Nanobody design against SseB protein N-terminal domain-containing protein

The target, SseB protein N-terminal domain-containing protein from Actinomycetes, has this sequence: MSYSVFVQRFAHGDAAPMDDALAQELLAPYVVRSEPEFGFVRIAASDGGRADVYASPGSLMVSRFSWGGILDVLAGLVERLDAVLLLQEGVAVLATAGQRAHLPPELQPDAVVVDLTGAAVRAVIEGL

The starting nanobody, numbered sequentially along its chain, is: EVQLVESGGGLVQAGGSLRLSCVASGISISGDILAWYRQPPGNERDWVATIVGKFADYADSVKGRFTVSRDNAKNTLYLQMNSLEPEDTATYYCWDANNNIWGQGTLVTVSS

The predicted pose of the binder on its target:
Amino acid sequence: MSYSVFVQRFAHGDAAPMDDALAQELLAPYVVRSEPEFGFVRIAASDGGRADVYASPGSLMVSRFSWGGILDVLAGLVERLDAVLLLQEGVAVLATAGQRAHLPPELQPDAVVVDLTGAAVRAVIEGL
Amino acid sequence: EVQLVESGGGLVQAGGSLRLSCVASGISISGDILAWYRQPPGNERDWVATIVGKFADYADSVKGRFTVSRDNAKNTLYLQMNSLEPEDTATYYCWDANNNIWGQGTLVTVSS
């Protein structure tokens, strides 16, 4: 089964604007296919792993991806955007403990704080 | 054999409400990240809402008026649309991000 994650910034318990232009800029070096009318890009990491990325105002959906280098790309992206990585099970992966208070209440109890790397993200997903 | 089928669209007066359904067959959508999109006549397809576990996120234009939900027992995604405006006129599509499957769409027309 494919796996999907959601990249979103939060503030004051709710979804907050994310720098969409910065998101596009950070993804650009990895893009191998683009369909702008759908906000779609396919990216490839240096290890040949791929992901489908769908951009909406203030968020990114990332699906159908390999767990190697793609997770490193996602970890870097999330950190640069001051965002969180929301796993499809509803677990938020946070770069700092301070981010927990900014999540919607329903996401706070299961949130985990990690040193935001691809390996740490993978460990959280595999532990679920 | 795997498909998403939307229903519940139709003609409604401004200020009215509709509830859209998206029933999956051939796959389970339980646990998947699901979304609603819409395509206004003559325009590009726009994101409307996404549901991830218990969390729902909405486009600014629909926030407070639309509610996305799901019923895993019925393998169904819903969109409750309240306080409809003529600008909400569009074909509405459901999407399963995990499987990259779109429904066929259901037309919503909001008359002024």

All structures and binding effects here come from computation, not from measurement.

Step 1. Problem: What does V52→I do in the binder's CDR2? Solution: Predicted binding is about unchanged, so the starting design remains the current lead. Like valine, isoleucine rests against target F6, L86 and Q88, which suggests this largely greasy patch tolerates one more carbon without rewarding it.

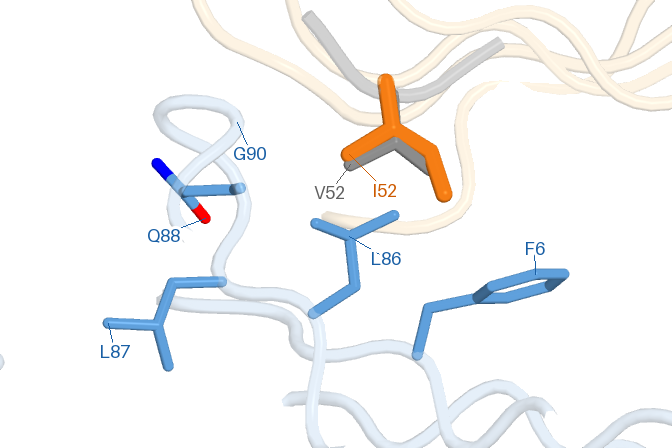
Binder V52→I beside target F6, L86 and Q88, with the old side chain gray, the new one orange and target residues blue. The close-ups each come from a single predicted structure, whose polar contacts are dashed; the text counts only contacts that most of the models share.

Step 2. Problem: How does the binder fare with G31→P and I33→V in CDR1, plus V52→Y and F55→L in CDR2? Solution: The set is predicted to impair binding greatly and is dropped. No reliable pose emerges. Binder I33 covered target S4, V5, M61 and Q88, while F55 reached F6, F10, L86, P104 and L107. Shrinking both may cost hydrophobic contact, but the four edits cannot be separated here.

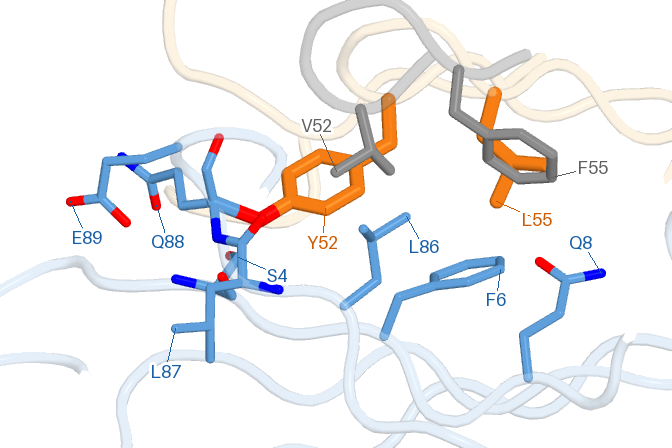
Binder F55→L and V52→Y near target F6, L86 and Q88.

Step 3. Problem: What follows from binder edits F55→V in CDR2 with N98→L and N100→H in CDR3? Solution: The variant is far inferior by the score, and the current lead stays. Its placement on the target is uncertain. Binder N98 made hydrogen bonds to target S4 and Q88 that a leucine side chain cannot supply, and valine is much smaller than the F55 ring. Either loss could matter.

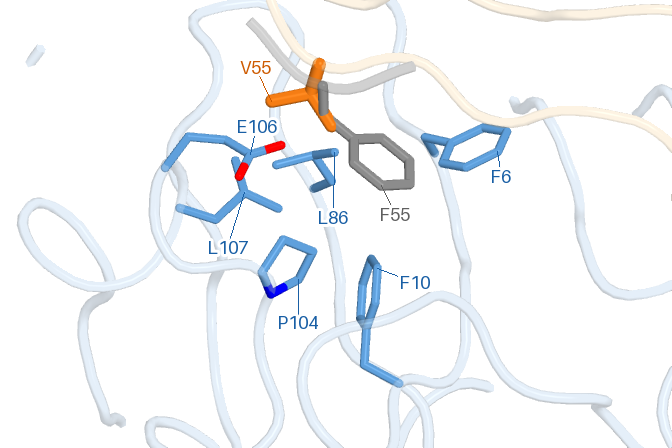
Binder F55→V, overlaid on the earlier pose, near target F6, F10, L86 and L107.

Step 4. Problem: What happens when the binder takes G53→S and D57→R in CDR2 and N98→Q in CDR3? Solution: A large impairment of binding is predicted, and none is kept. With no dependable pose, explanations are tentative. Glutamine keeps the amide of binder N98 but may overshoot target S4 and Q88, while arginine brings a long, charged chain beside target F6.

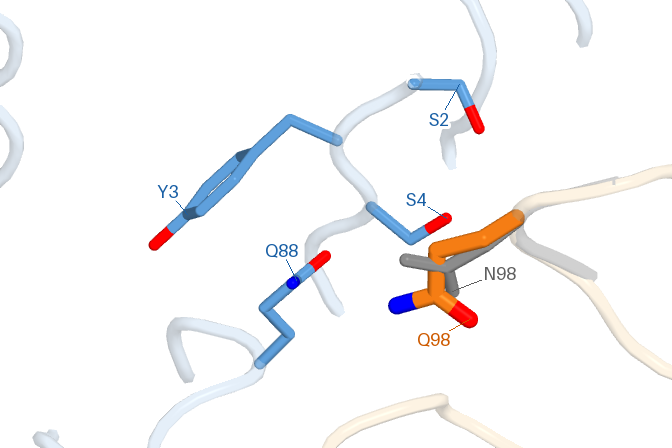
Binder N98→Q, overlaid on the earlier pose, near target S2, S4 and Q88.

Step 5. Problem: How do I33→W, T50→K, F55→G and N98→Y, spread over all three binder CDRs, perform? Solution: By the score they are far inferior, so they are discarded. The complex cannot be modelled with confidence. Large rings at binder positions 33 and 98 might crowd target S4 and Q88, lysine puts a charge where T50 met target F6, and glycine removes the F55 ring altogether.

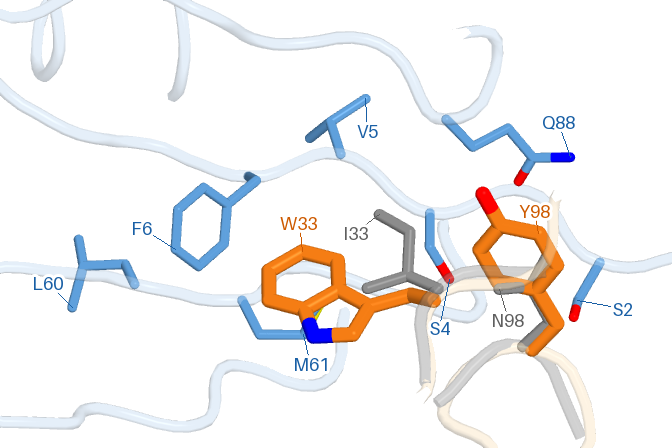
Binder N98→Y and I33→W, overlaid on the earlier pose, near target S4, V5, M61 and Q88.

Step 6. Problem: What is the effect of V52→P alone in the binder's CDR2? Solution: This edit is predicted to impair binding severely, and valine stays. Its contacts with target F6, L86 and Q88 give way to an uncertain pose. Proline is similar in size, so its constrained backbone and missing amide hydrogen are plausible causes.

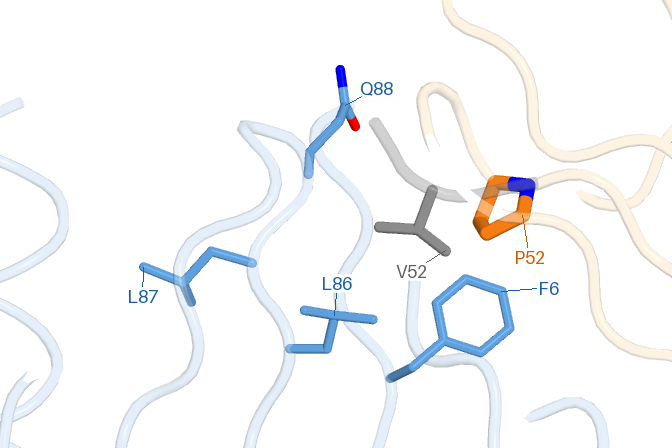
Binder V52→P beside target F6, L86 and Q88.

Step 7. Problem: Where do binder edits G31→R in CDR1, T50→R and G53→S in CDR2, and N98→W in CDR3 take the design? Solution: It becomes far inferior by the score, and the edits are set aside. No trustworthy pose results. Binder G31 and G53 both grazed target Q88, and N98 hydrogen-bonded to it, so three larger residues may crowd one spot. Arginine may also suit target F6 poorly.

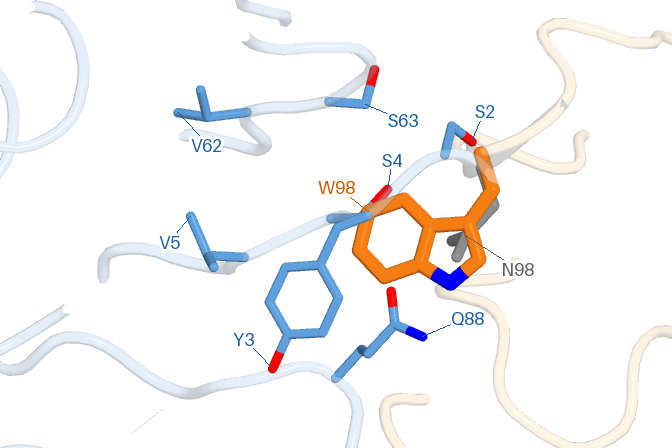
Binder N98→W, overlaid on the earlier pose, near target S2, S4 and Q88.

Step 8. Problem: What does the binder's CDR2 edit V52→Y do on its own? Solution: It is predicted to impair binding heavily and is not retained. The pose is again unreliable. The space by target F6, L86 and Q88 accepts valine or isoleucine but apparently not a large aromatic ring. This edit alone could account for step 2.

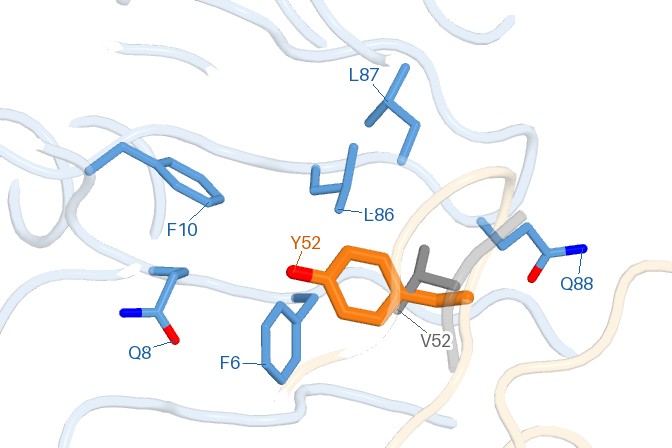
Binder V52→Y, overlaid on the earlier pose, near target F6, L86 and Q88.

Step 9. Problem: How does the binder respond to I29→L and G31→N in CDR1, D57→F in CDR2 and W95→Q in CDR3? Solution: Together they are predicted to improve binding, and this variant becomes the current lead. Binder D57 touched only target F6, whereas F57 covers F6, F10 and L86, which binder F55 relinquishes. A ring plausibly suits this hydrophobic patch better than a carboxylate. Binder N31 adds a backbone hydrogen bond with target Q88, L29 makes no lasting contact, and Q95 only brushes target Y54 and M61, where tryptophan packed. No single edit can take the credit.

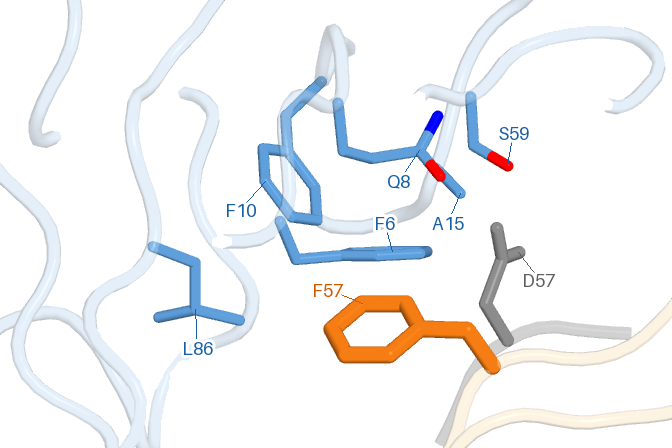
Binder D57→F beside target F6, F10 and L86.

Step 10. Problem: What comes of binder edits S30→R in CDR1 with Q95→W and A97→L in CDR3? Solution: The result is superior by the score and takes over as the current lead. The restored W95 again lies against target Y54 and M61. Binder A97 packed only on target M61, but leucine reaches S4, Y54, M61 and S63, and the backbone hydrogen bond is now to R64 instead of S63. Binder R30 has no steady partner, so fuller packing by the two CDR3 residues is the likeliest explanation.

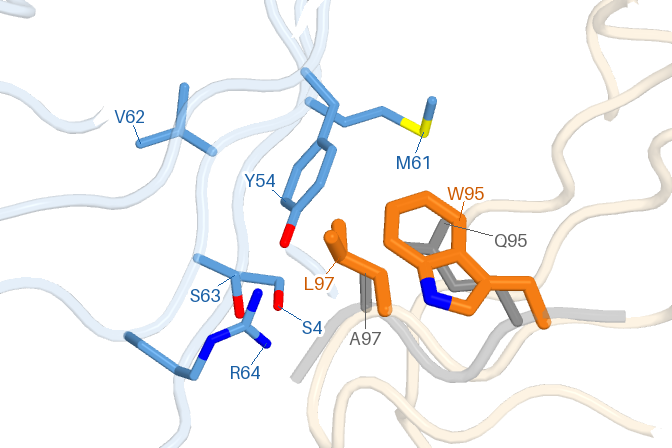
Binder A97→L and Q95→W beside target S4, Y54, M61 and S63.

Step 11. Problem: What if the binder receives F55→Q in CDR2 with L97→S and N99→Y in CDR3? Solution: The combination is predicted to impair binding sharply, leaving the current lead in place. Binder Q55 keeps its neighbors and adds a hydrogen bond to target E106. Binder S97 bonds to target S4 but gives up leucine's packing and the backbone bond to R64, and Y99 only skims target M1 and R64. The new polar contacts seem a poor trade for that packing.

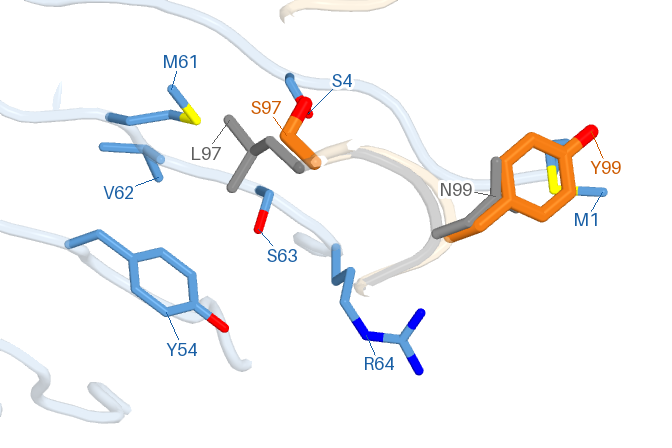
Binder L97→S and N99→Y near target M1, S4, Y54, M61 and R64.

Step 12. Problem: How does L97→P alone, in the binder's CDR3, compare? Solution: It is far inferior by the score, so leucine stays. Proline keeps target M61 but loses the packing on S4, Y54 and S63, and the backbone bond shifts from R64 to S63. With only this position edited, leucine's reach appears valuable, though proline's rigidity may add to the cost.

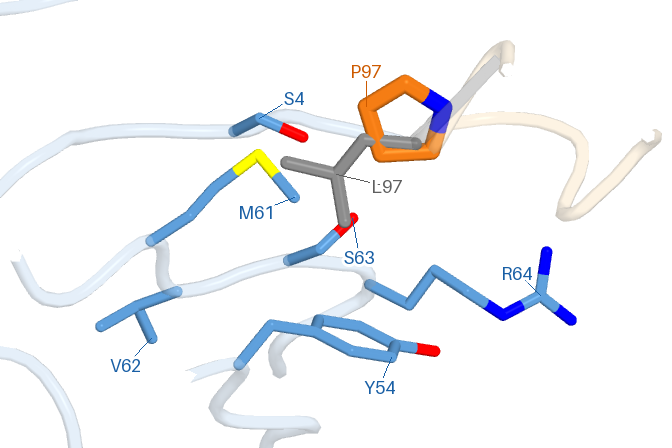
Binder L97→P beside target S4, Y54, M61 and S63.

Step 13. Problem: What does T50→V in the binder's CDR2 change? Solution: The score is essentially level, and the current lead keeps threonine. Both side chains sit against target F6 and M61. Their shapes are nearly identical, so the hydroxyl seems to matter little here.

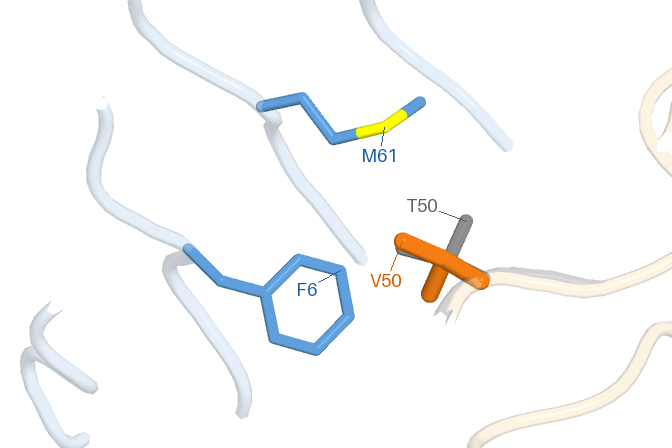
Binder T50→V beside target F6 and M61.

Step 14. Problem: What results from binder edits N31→I and I33→L in CDR1, F57→N in CDR2 and L97→I in CDR3? Solution: Binding is predicted to be greatly impaired, and the set is rejected. The nanobody shifts on the target. Binder I31 loses the backbone bond with target Q88, L33 leaves S4, V5 and Q88, and I97 holds no stable contact. Binder N57 offers a hydrogen bond to target Q8 in place of broad ring packing. The shift makes individual blame impossible to assign.

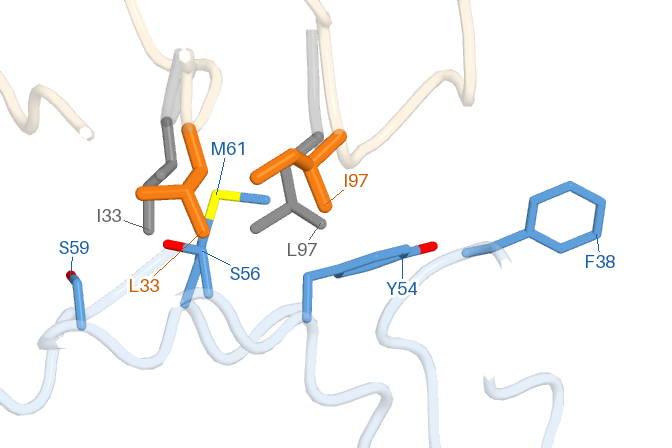
Binder L97→I and I33→L, with the old binder overlaid on the new pose, near target Y54, S56 and M61.

Step 15. Problem: How do binder edits N31→D in CDR1, V52→L and F57→S in CDR2, and N99→L in CDR3 turn out? Solution: They prove far inferior by the score and go no further. No credible pose is found. Serine cannot span target F6, Q8, F10, A15 and L86 as binder F57 does, and leucine may fit position 52 differently from valine, though neither is tested alone.

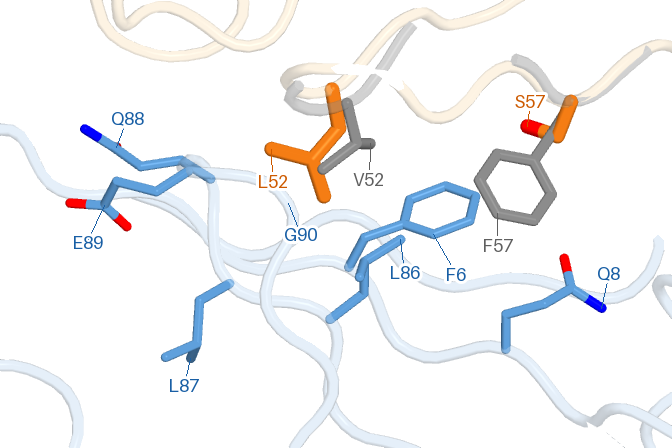
Binder V52→L and F57→S, overlaid on the earlier pose, near target F6, Q8, L86 and Q88.

Step 16. Problem: What is the consequence of A56→G in the binder's CDR2? Solution: The edit is predicted to improve binding and joins the current lead. The contacts do not explain why: neither residue steadily touches the target, and binder W47 and W102 lose contact with target P57 and F38, respectively. Glycine's flexibility might help the neighboring F55 and F57 settle.

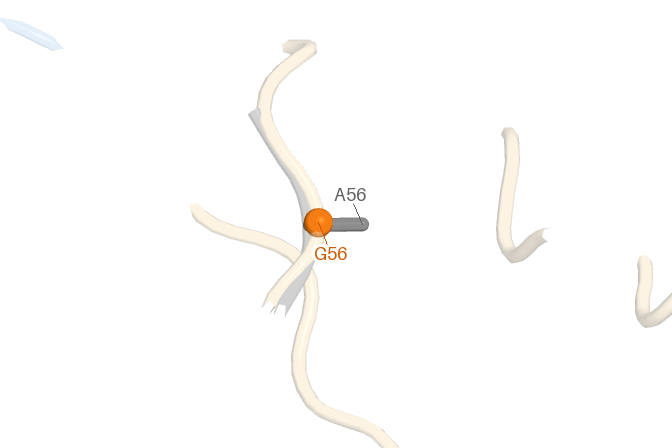
Binder A56→G, with no target residue close enough to be drawn.

Step 17. Problem: What do T50→H, G53→F and F57→V in the binder's CDR2, with N100→E in CDR3, produce? Solution: The variant is far inferior by the score, and the current lead stands. Binder H50 still meets target F6 and M61, but V57 retains only F6. Binder F53 touches target E89 and G90 while losing glycine's backbone-to-backbone bond with Q88. Binder E100 gains hydrogen bonds and a salt bridge to target R64, yet sits near the like-charged target D52. The losses apparently outweigh these gains.

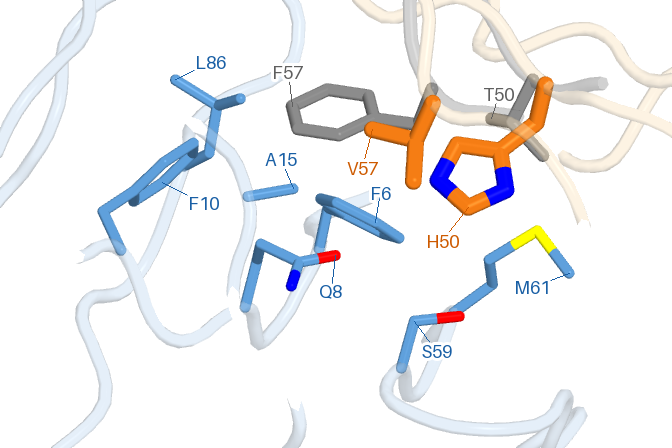
Binder F57→V and T50→H near target F6, F10, M61 and L86.

Step 18. Problem: How does the binder do with I33→V in CDR1, F55→R and F57→L in CDR2, and L97→G in CDR3? Solution: These edits are predicted to impair binding substantially and are not adopted. The pose becomes uncertain. Three hydrophobic side chains shrink or vanish, and a charge replaces the ring against target P104 and L107, so lost packing is a reasonable guess.

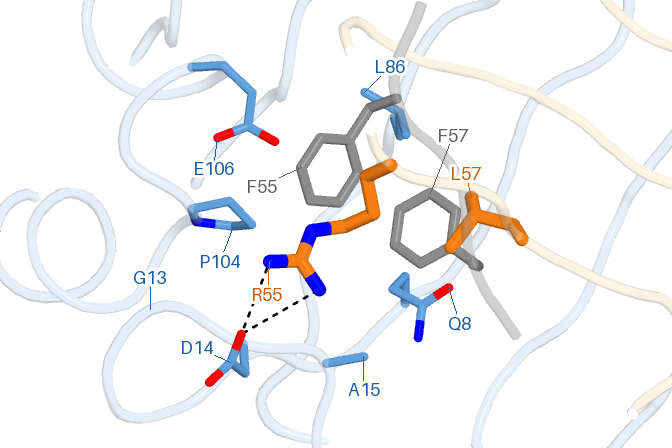
Binder F57→L and F55→R near target Q8, A15, L86 and P104.

The best design comes from step 16 and is far superior to the start by the score, with a confidently modelled interface. It carries I29→L, S30→R, G31→N, A56→G, D57→F and A97→L, and its sequence is: EVQLVESGGGLVQAGGSLRLSCVASGISLRNDILAWYRQPPGNERDWVATIVGKFGFYADSVKGRFTVSRDNAKNTLYLQMNSLEPEDTATYYCWDLNNNIWGQGTLVTVSS

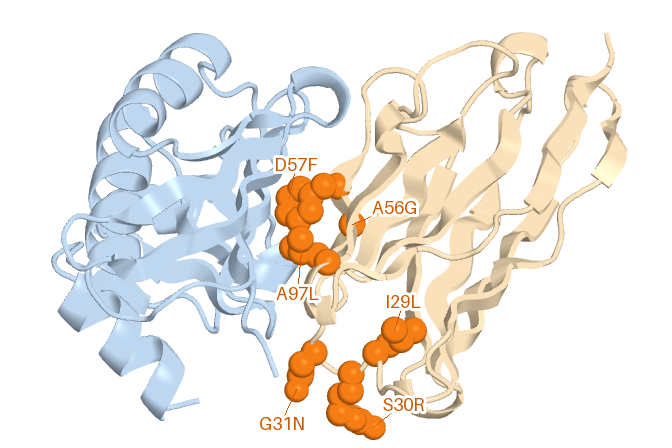
The final complex, with the target pale blue, the binder pale orange and side chains that differ from the start as orange spheres.

For this target, the predictions favor covering two largely hydrophobic patches. Around target F6, F10 and L86, they favor an aromatic ring at binder position 57 and a compact, beta-branched residue at 52, with threonine or valine at 50, glycine at 56 and F55 alongside on target P104 and L107. Around target Y54 and M61, they favor tryptophan at binder position 95 and leucine at 97.

Target Q88 and S4 lie against binder I33 and are met by hydrogen bonds, from binder N31, G53 and N98 to Q88 and from N98 to S4. The binder's framework adds W47 on target S56 and a salt bridge from K63 to target D14.

The clearest things to avoid, by these predictions, are proline at binder positions 52 and 97 and tyrosine at 52. Shrinking F57 or replacing I33, G53, F55 or N98 also accompanies large predicted losses, but only in combination with other edits, so those warnings are less certain.